Client: How does a small helical binder hold a site made mostly of loops, where prolines and other nonpolar side chains lie among charges and exposed backbone?

The target is a zinc ribbon domain-containing protein: MKMAEENKIIRLADVGELEADLKKDLAEEEAKGRAADVLYCESISDELPDLGNLPTIDPKTLRPVAHWEEIPGSYEVCAGESGSWSVPATRCANPECGEVNPCGLKTPFCPMCGFRMEDVPYDG

The starting minibinder is: SSEVDEVLDSFYEVAREIYKKAGKEEYAERQYRLDKKELEELLEEGLEEEVDQLLRELREIIKKFRGS

Structure prediction before any mutation:
Amino acid sequence: MKMAEENKIIRLADVGELEADLKKDLAEEEAKGRAADVLYCESISDELPDLGNLPTIDPKTLRPVAHWEEIPGSYEVCAGESGSWSVPATRCANPECGEVNPCGLKTPFCPMCGFRMEDVPYDG
Amino acid sequence: SSEVDEVLDSFYEVAREIYKKAGKEEYAERQYRLDKKELEELLEEGLEEEVDQLLRELREIIKKFRGS
Repeated sequence: MKMAEENKIIRLADVGELEADLKKDLAEEEAKGRAADVLYCESISDELPDLGNLPTIDPKTLRPVAHWEEIPGSYEVCAGESGSWSVPATRCANPECGEVNPCGLKTPFCPMCGFRMEDVPYDG
Repeated sequence: SSEVDEVLDSFYEVAREIYKKAGKEEYAERQYRLDKKELEELLEEGLEEEVDQLLRELREIIKKFRGS
């Protein structure tokens, strides 16, 4: 049994400008030829791969996500301008929400909890 | 963007009637404001392809309910 969990603080930063500045400094210093500071150039050349190897995070992965899930055995009759049809009843899959959407109206964000609703890849 | 506004206006017209019949009429205005805010934030974050996919999904919903 785990009695406590270690908390980590992770700092996120956009390092693109730093990377560009370092590349610029390296190019300018190398252009000096014999006058170039070789140790400075080597330090930049060693550092640049470390920046490029940092994991890149897609900003959209920082949003809470759910999806519209089918409620087993539950159906709803819906009507439009040209007639009516039956659809499976669906709800927000956020376990703390469960908001039932009418007529399979799969909005991109849940009207109750506000979570981003994924495309529903499981409908086959 | 004007495409987001056009799609959301059309979607809101359909969704309002659906929510009204479901006894959730207040959801339509709430949903419009939420969708617009979130889609605009995605655009500001540079996620234009994600917004385009969401707009296509909304258009398919609108088409289904308009029936032509």

Consultant: It has to cover nonpolar surface while leaving polar groups a partner or access to water. This binder begins with three helices around the target stretch from Glu99 to Arg116. Every structure and binding outcome here is computed rather than measured. Substitutions are always in the binder, and each round builds on the baseline, the best design so far.

Client: Phe11 touches target Leu105 and Thr107, Asp35 touches target Pro108, and Phe65 meets target Glu81, Trp85 and Cys103. Does F11M/D35R/F65L raise, lower or preserve predicted binding?

Consultant: It lowers it, so the baseline stays. No reliable bound arrangement emerges. Losing two aromatic rings may weaken the packing, but the charge reversal could also be responsible.

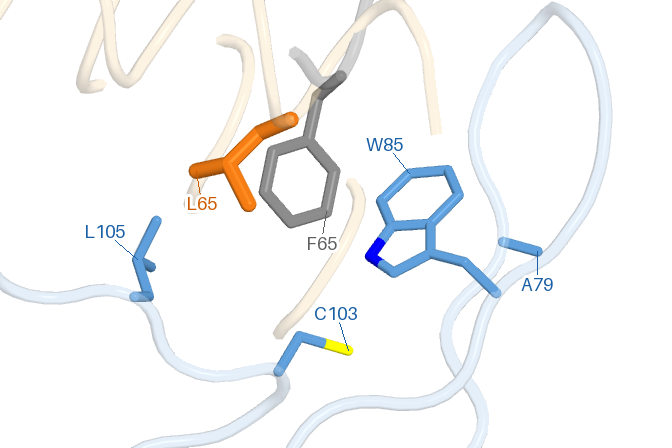
F65L is overlaid on the baseline pose near target Trp85 and Cys103, with the old side chain gray, the new one orange and target residues blue. Each close-up shows one of several predicted models, with close polar atoms joined by dashes; the description keeps to bonds found in a majority of the models.

Client: Glu38 and Glu45 form salt bridges with target Arg63, and Glu50 with target Lys60 and Arg116. Is E38R/E45D/E50L expected to increase affinity?

Consultant: No; little change is expected, and it is not kept. Asp45 retains its bridge, while Arg38 only rests against target Phe109 and Leu50 against target Arg116. The lost bridges may be worth little, as is common near water.

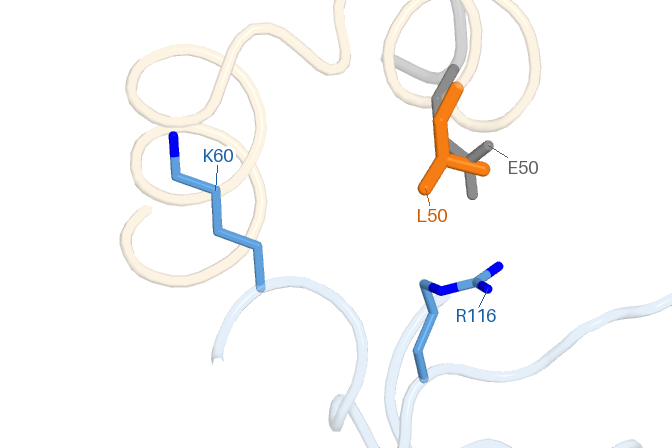
E50L is shown with target Lys60 and Arg116.

Client: Gln31 hydrogen-bonds to the target's Thr107 and Phe109 backbone, and Glu50 still has its bridges. If the binder carried Q31R/E50L, would modelled binding get stronger?

Consultant: No, it is predicted to weaken instead, with no dependable placement on the target. E50L is tolerated in the previous combination, so suspicion falls on Arg31, which may fit poorly where glutamine sits.

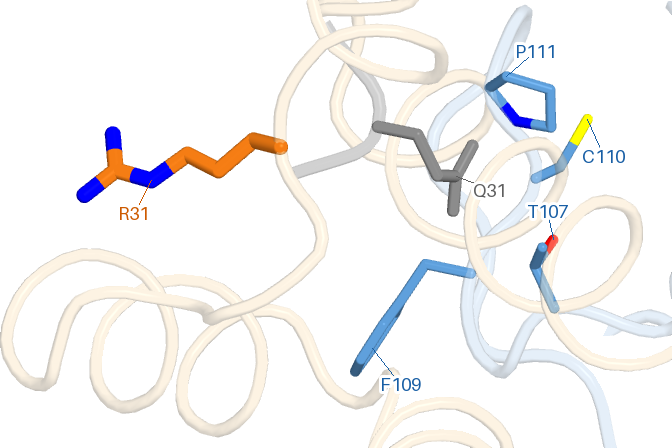
Q31R is overlaid on the baseline pose near target Thr107, Phe109 and Pro111.

Client: Ala22 touches target Pro102, Gln31 has those hydrogen bonds, and Phe65 lies against target Trp85 and Cys103. Is A22R/Q31W/F65I predicted to improve on the baseline?

Consultant: No, it is roughly equal. The binder shifts, and Arg22 forms a salt bridge with target Glu76 and hydrogen bonds to target backbone. Trp31 keeps the packing without glutamine's bonds, and Ile65 moves to target Leu105. Gains and losses plausibly cancel.

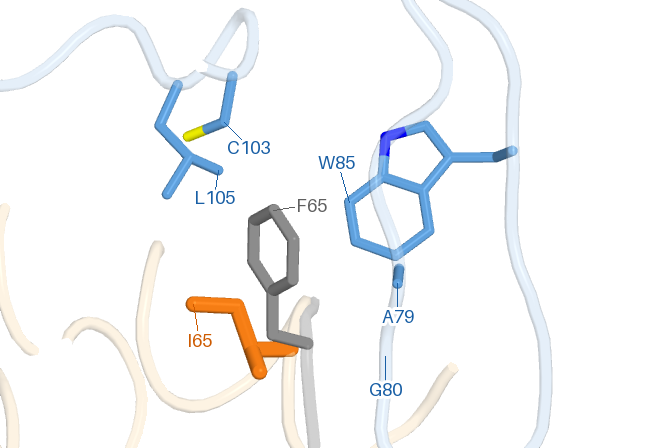
F65I is shown with target Trp85, Cys103 and Leu105.

Client: Asp35 and Leu54 both touch target Pro108, and Leu54 also reaches target Arg116. Could D35N/L54M cost the binder some grip?

Consultant: No, the predicted grip tightens greatly, and this becomes the baseline. In a shifted pose, Asn35 covers target Pro108 and Phe109, while Met54 only grazes the latter. Binder Glu57, Ile61 and Phe65 gain contacts with target Arg116, Thr107 and Leu105, respectively. A neutral amide is probably easier to bury here than a carboxylate, though neither substitution is tested alone.

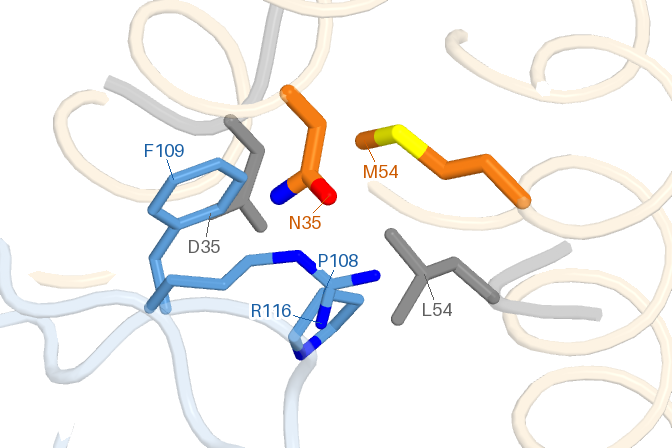
D35N/L54M is shown with target Pro108, Phe109 and Arg116.

Client: Phe11 now rests on target Thr107, and Lys21 brushes target Ala79. Is F11Y/K21R likely to hurt the interaction?

Consultant: No, the modelled interaction stays about the same, and the pair is left out. Arg21 hydrogen-bonds to the backbone of target Ala79, but Tyr11 hardly reaches target Thr107, perhaps an even trade.

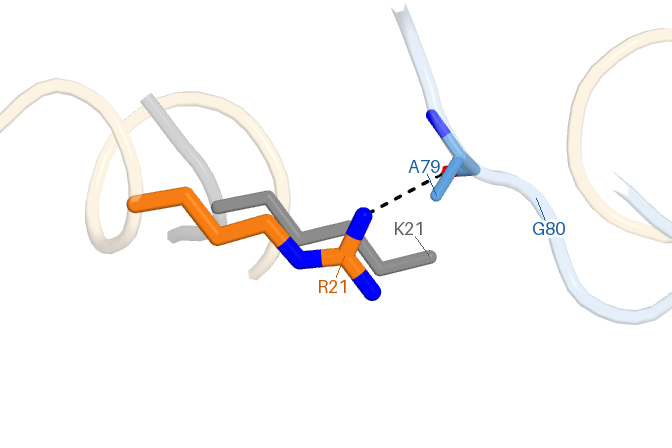
K21R is shown with target Ala79 and Gly80.

Client: Arg56 has no stable partner, and Leu58 sits on target Pro108. Does R56H/L58Y raise, lower or preserve computed binding?

Consultant: It lowers it. His56 is also unengaged, and Tyr58 stays on the proline, but the contacts recently gained by binder Glu57, Ile61 and Phe65 disappear. The larger ring may disturb how the third helix sits.

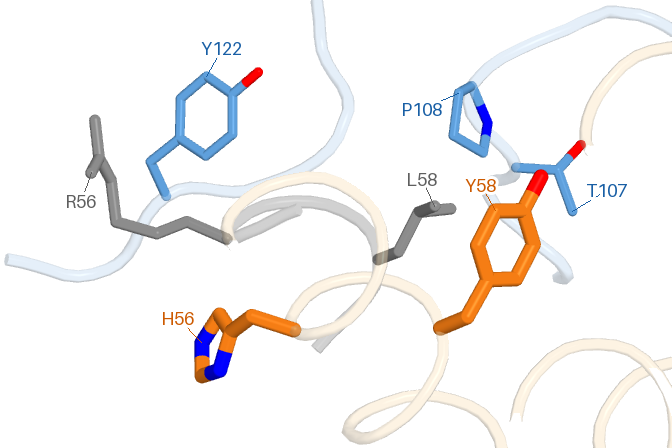
R56H/L58Y is shown with target Thr107, Pro108 and Tyr122.

Client: Leu58 touches target Pro108, Ile61 touches target Thr107, and binder Glu60 has no regular contact. Is L58M/E60V/I61N expected to increase affinity?

Consultant: No; no real change is expected. Met58 keeps the proline contact, Val60 stays free, and Asn61 meets the target's Leu105 and hydrogen-bonds to its Lys106 backbone. Losing the bridge from Glu57 to target Arg116 may offset that.

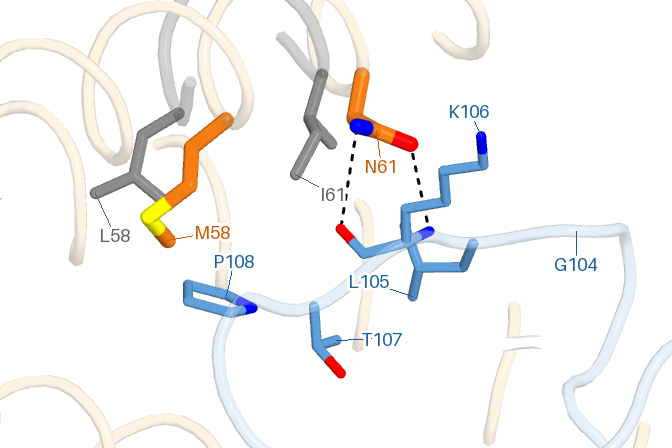
L58M/I61N is shown with target Leu105, Lys106 and Pro108.

Client: Leu34 covers target Phe109 and Gly114, Arg56 is free, and Ile61 meets target Thr107. With L34I/R56V/I61L, would binding get stronger?

Consultant: No, it is predicted to weaken. Ile34 loses target Gly114, although Leu61 adds target Lys106. Branching nearer the backbone may limit the reach of position 34, but these small contact changes explain little.

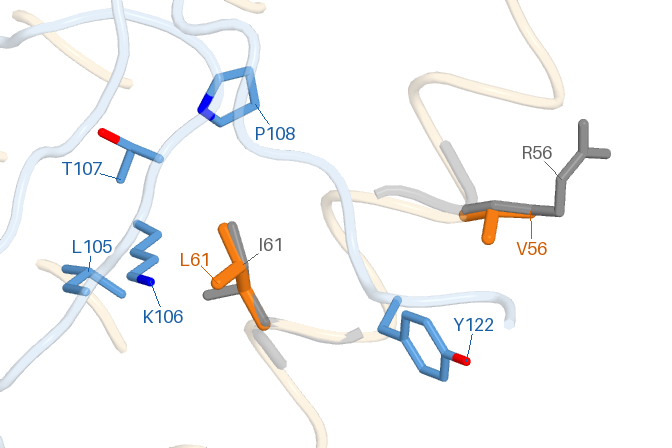
R56V/I61L is shown with target Lys106, Thr107 and Tyr122.

Client: Asn35 lies against target Pro108 and Phe109, and the terminal Ser68 skims target Ala79 and Gly80. Is N35F/S68Q a predicted improvement?

Consultant: No, a large step backward. Phe35 touches the same pair, Gln68 has no lasting contact, and binder Leu58 comes off target Pro108. The ring may crowd its neighbor away.

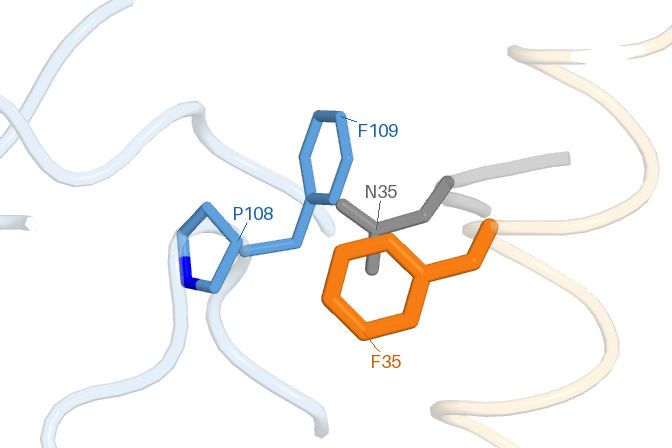
N35F is shown with target Pro108 and Phe109.

Client: Tyr19 spans target Pro102, Leu105 and Pro111, Gln31 bonds to target Thr107 and Phe109, and Phe65 touches target Leu105. Could Y19S/Q31W/F65I cost some grip?

Consultant: Yes, the computed grip loosens. The binder shifts, Trp31 spreads across the loop without hydrogen bonds, Ser19 just brushes target Cys103, and Ile65 meets target Trp85. Q31W/F65I is tolerated alongside A22R, which suggests the missing tyrosine matters, though the baselines differ.

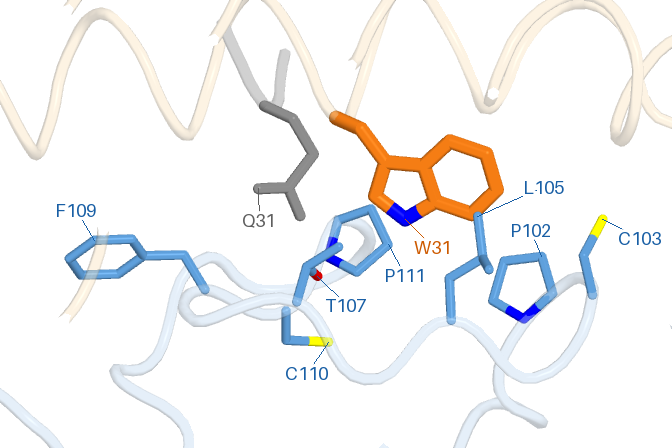
Q31W is shown with target Pro102, Leu105, Thr107 and Pro111.

Client: Ala22 touches target Pro102, while Tyr27 hydrogen-bonds to target Glu99 and covers target Pro111 and Met112. Is A22L/Y27V likely to hurt?

Consultant: Yes, it is predicted to hurt badly, and no trustworthy pose remains. Valine may be too short to replace the tyrosine, or leucine may crowd the end of the first helix; this round cannot separate them.

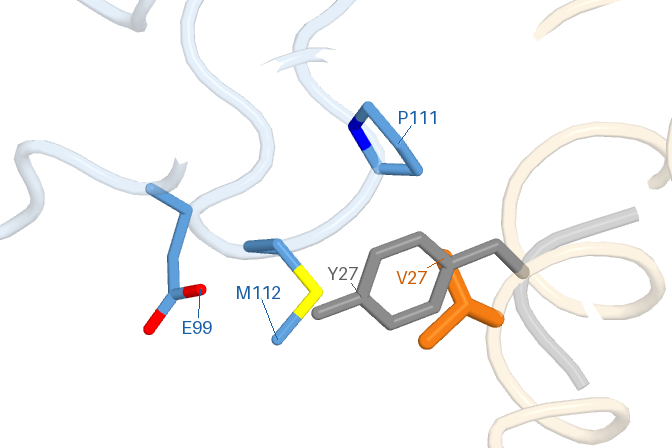
Y27V is shown with target Glu99, Pro111 and Met112.

Client: With Tyr27 making those same contacts and Arg56 unengaged, does Y27L/R56K raise, lower or preserve predicted binding?

Consultant: It preserves it, and the baseline stands. Leu27 gives up target Glu99 but settles against target Pro102 and Pro111, while Lys56 stays free. Nonpolar packing can apparently compensate for the hydroxyl's bond.

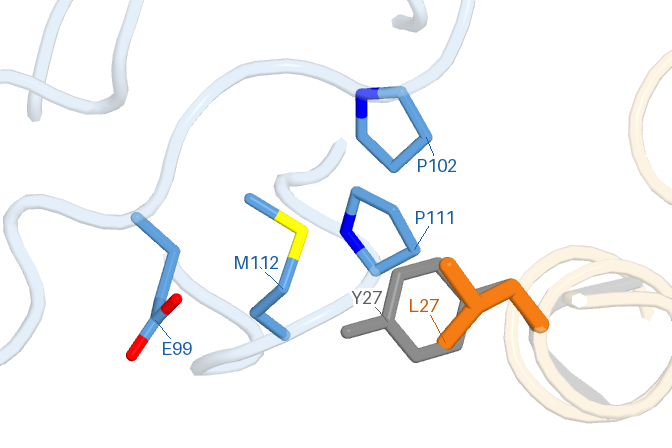
Y27L is shown with target Glu99, Pro102 and Pro111.

Client: Gln31 bonds to target Thr107 and Phe109, Glu38 meets target Arg63 and Phe109, and Arg56 has no partner. Is Q31K/E38Y/R56I expected to increase affinity?

Consultant: No; about the same affinity is expected. The pose moves, and Lys31 hydrogen-bonds to the target's Asn101 and Leu105 backbone. Tyr38 covers target Phe109 and Gly114, and Ile56 remains unengaged. The new bonds may simply replace the old.

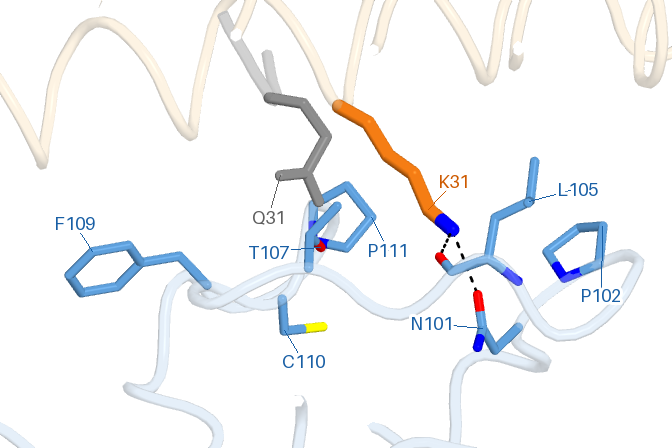
Q31K is shown with target Asn101, Leu105 and Thr107.

Client: Asn35 still touches target Pro108 and Phe109, and Gln53 has no consistent contact. Would N35F/Q53I make binding stronger?

Consultant: No, predicted binding weakens sharply. Phe35 keeps both partners and Ile53 finds none, while binder Lys24 and Tyr27 lose target Glu99. Two large losses now share N35F, suggesting that the ring is too bulky here.

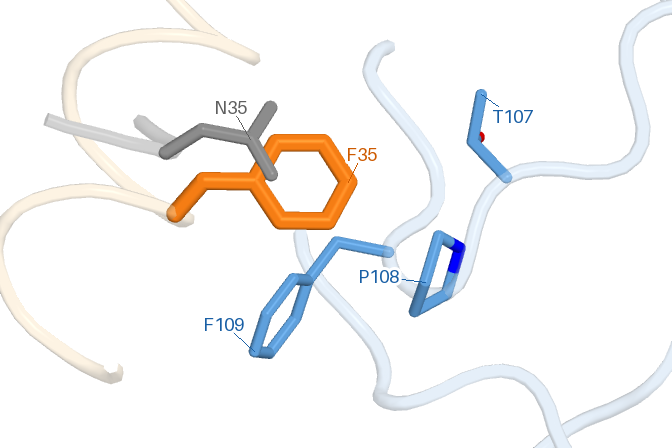
N35F is shown with target Thr107, Pro108 and Phe109.

Client: Ala15, on the first helix, scarcely reaches target Leu105, and Glu57 pairs with target Arg116. Is A15L/E57Q predicted to improve on the baseline?

Consultant: Yes, an improvement, and both are carried forward. Leu15 packs against target Leu105, and Gln57 grazes target Pro108 while binder Glu38 takes over the bridge to target Arg116. Fuller nonpolar contact with the arginine still paired is a plausible reason, though the credit cannot be divided.

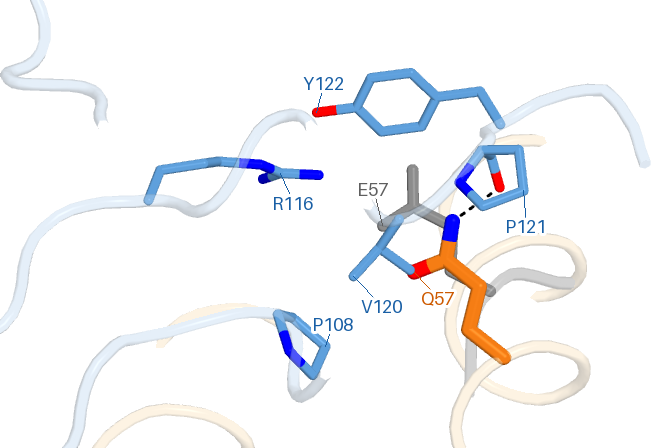
E57Q is shown with target Pro108, Arg116 and Tyr122.

Client: Binder Lys37, Glu60 and Lys63 all lack stable target contacts. Could K37D/E60A/K63R cost some grip?

Consultant: No, the modelled grip tightens, making this the baseline. Asp37 and binder Arg63 stay free, but Ala60 and Arg56 now meet target Tyr122, and Gln57 hydrogen-bonds to the backbone of target Val120. Trimming the glutamate may let the target's tail approach, though the other substitutions could contribute.

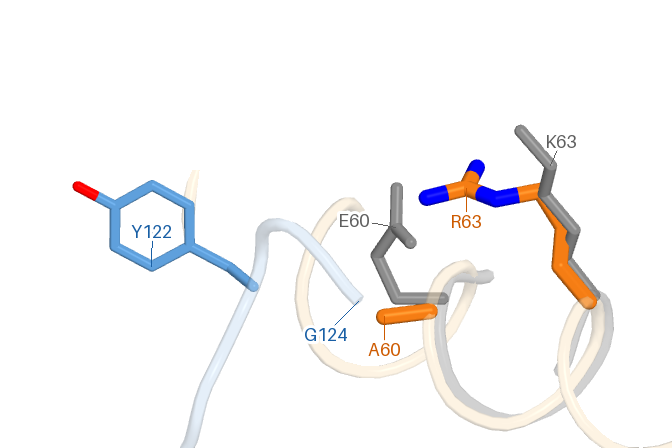
E60A/K63R is shown with target Tyr122 and Gly124.

Client: Tyr19 now hydrogen-bonds to target Asn101 and rests on target Pro102, and Arg66 touches target Glu81. Is Y19I/R66M likely to hurt?

Consultant: Yes, a large loss is predicted. Met66 keeps its contact, but Ile19 reaches only target Cys103. Binder Ile18 and Ala22 leave target Pro102, and Lys24 loses its bridge to target Glu99. The tyrosine probably helps seat this end of the helix.

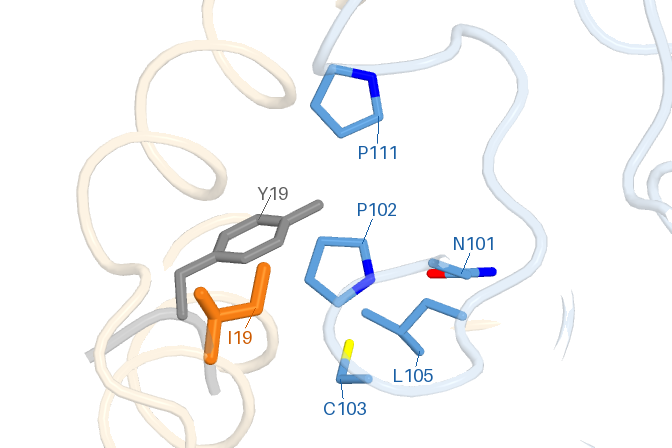
Y19I is shown with target Asn101, Pro102 and Cys103.

Client: Which design comes out best overall?

Consultant: The one carrying A15L/D35N/K37D/L54M/E57Q/E60A/K63R. It is predicted to bind far better than the start, with a confidently modelled interface.

Its sequence is: SSEVDEVLDSFYEVLREIYKKAGKEEYAERQYRLNKDELEELLEEGLEEEVDQMLRQLRAIIRKFRGS

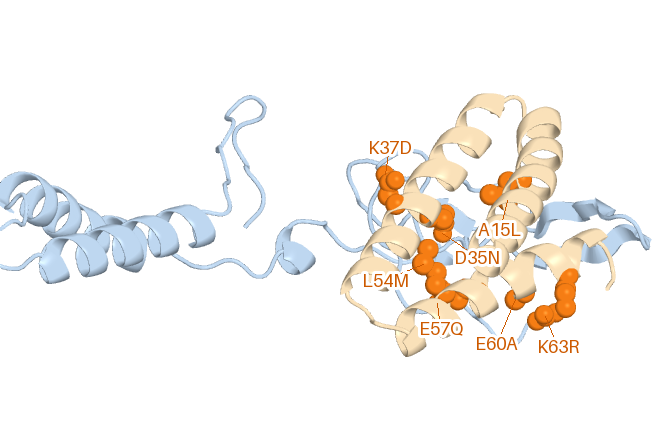
The final complex shows the target in pale blue and the binder in pale orange, with side chains that differ from the start as orange spheres.

Client: What does this target want from a binder?

Consultant: The predictions favor nonpolar cover over its central loop. Binder Leu15, Ile18 and Phe65 surround target Leu105, Phe11 and Ile61 meet target Thr107, Leu58 meets target Pro108, and Leu34 meets target Phe109. Among these, they favor side chains that both pack and hydrogen-bond: binder Tyr19, Tyr27 and Gln31, although leucine at 27 and lysine at 31 are tolerated in combination.

They also favor a compact, neutral residue at binder position 35, and apparently a small one at 60 beside target Tyr122. Salt bridges to target Lys60, Arg63 and Arg116 look replaceable.

Because substitutions come in groups, each preference is an inference. On that footing, the predictions argue against phenylalanine at binder position 35, serine or isoleucine at 19, arginine at 31, tyrosine at 58, and the A22L/Y27V pair.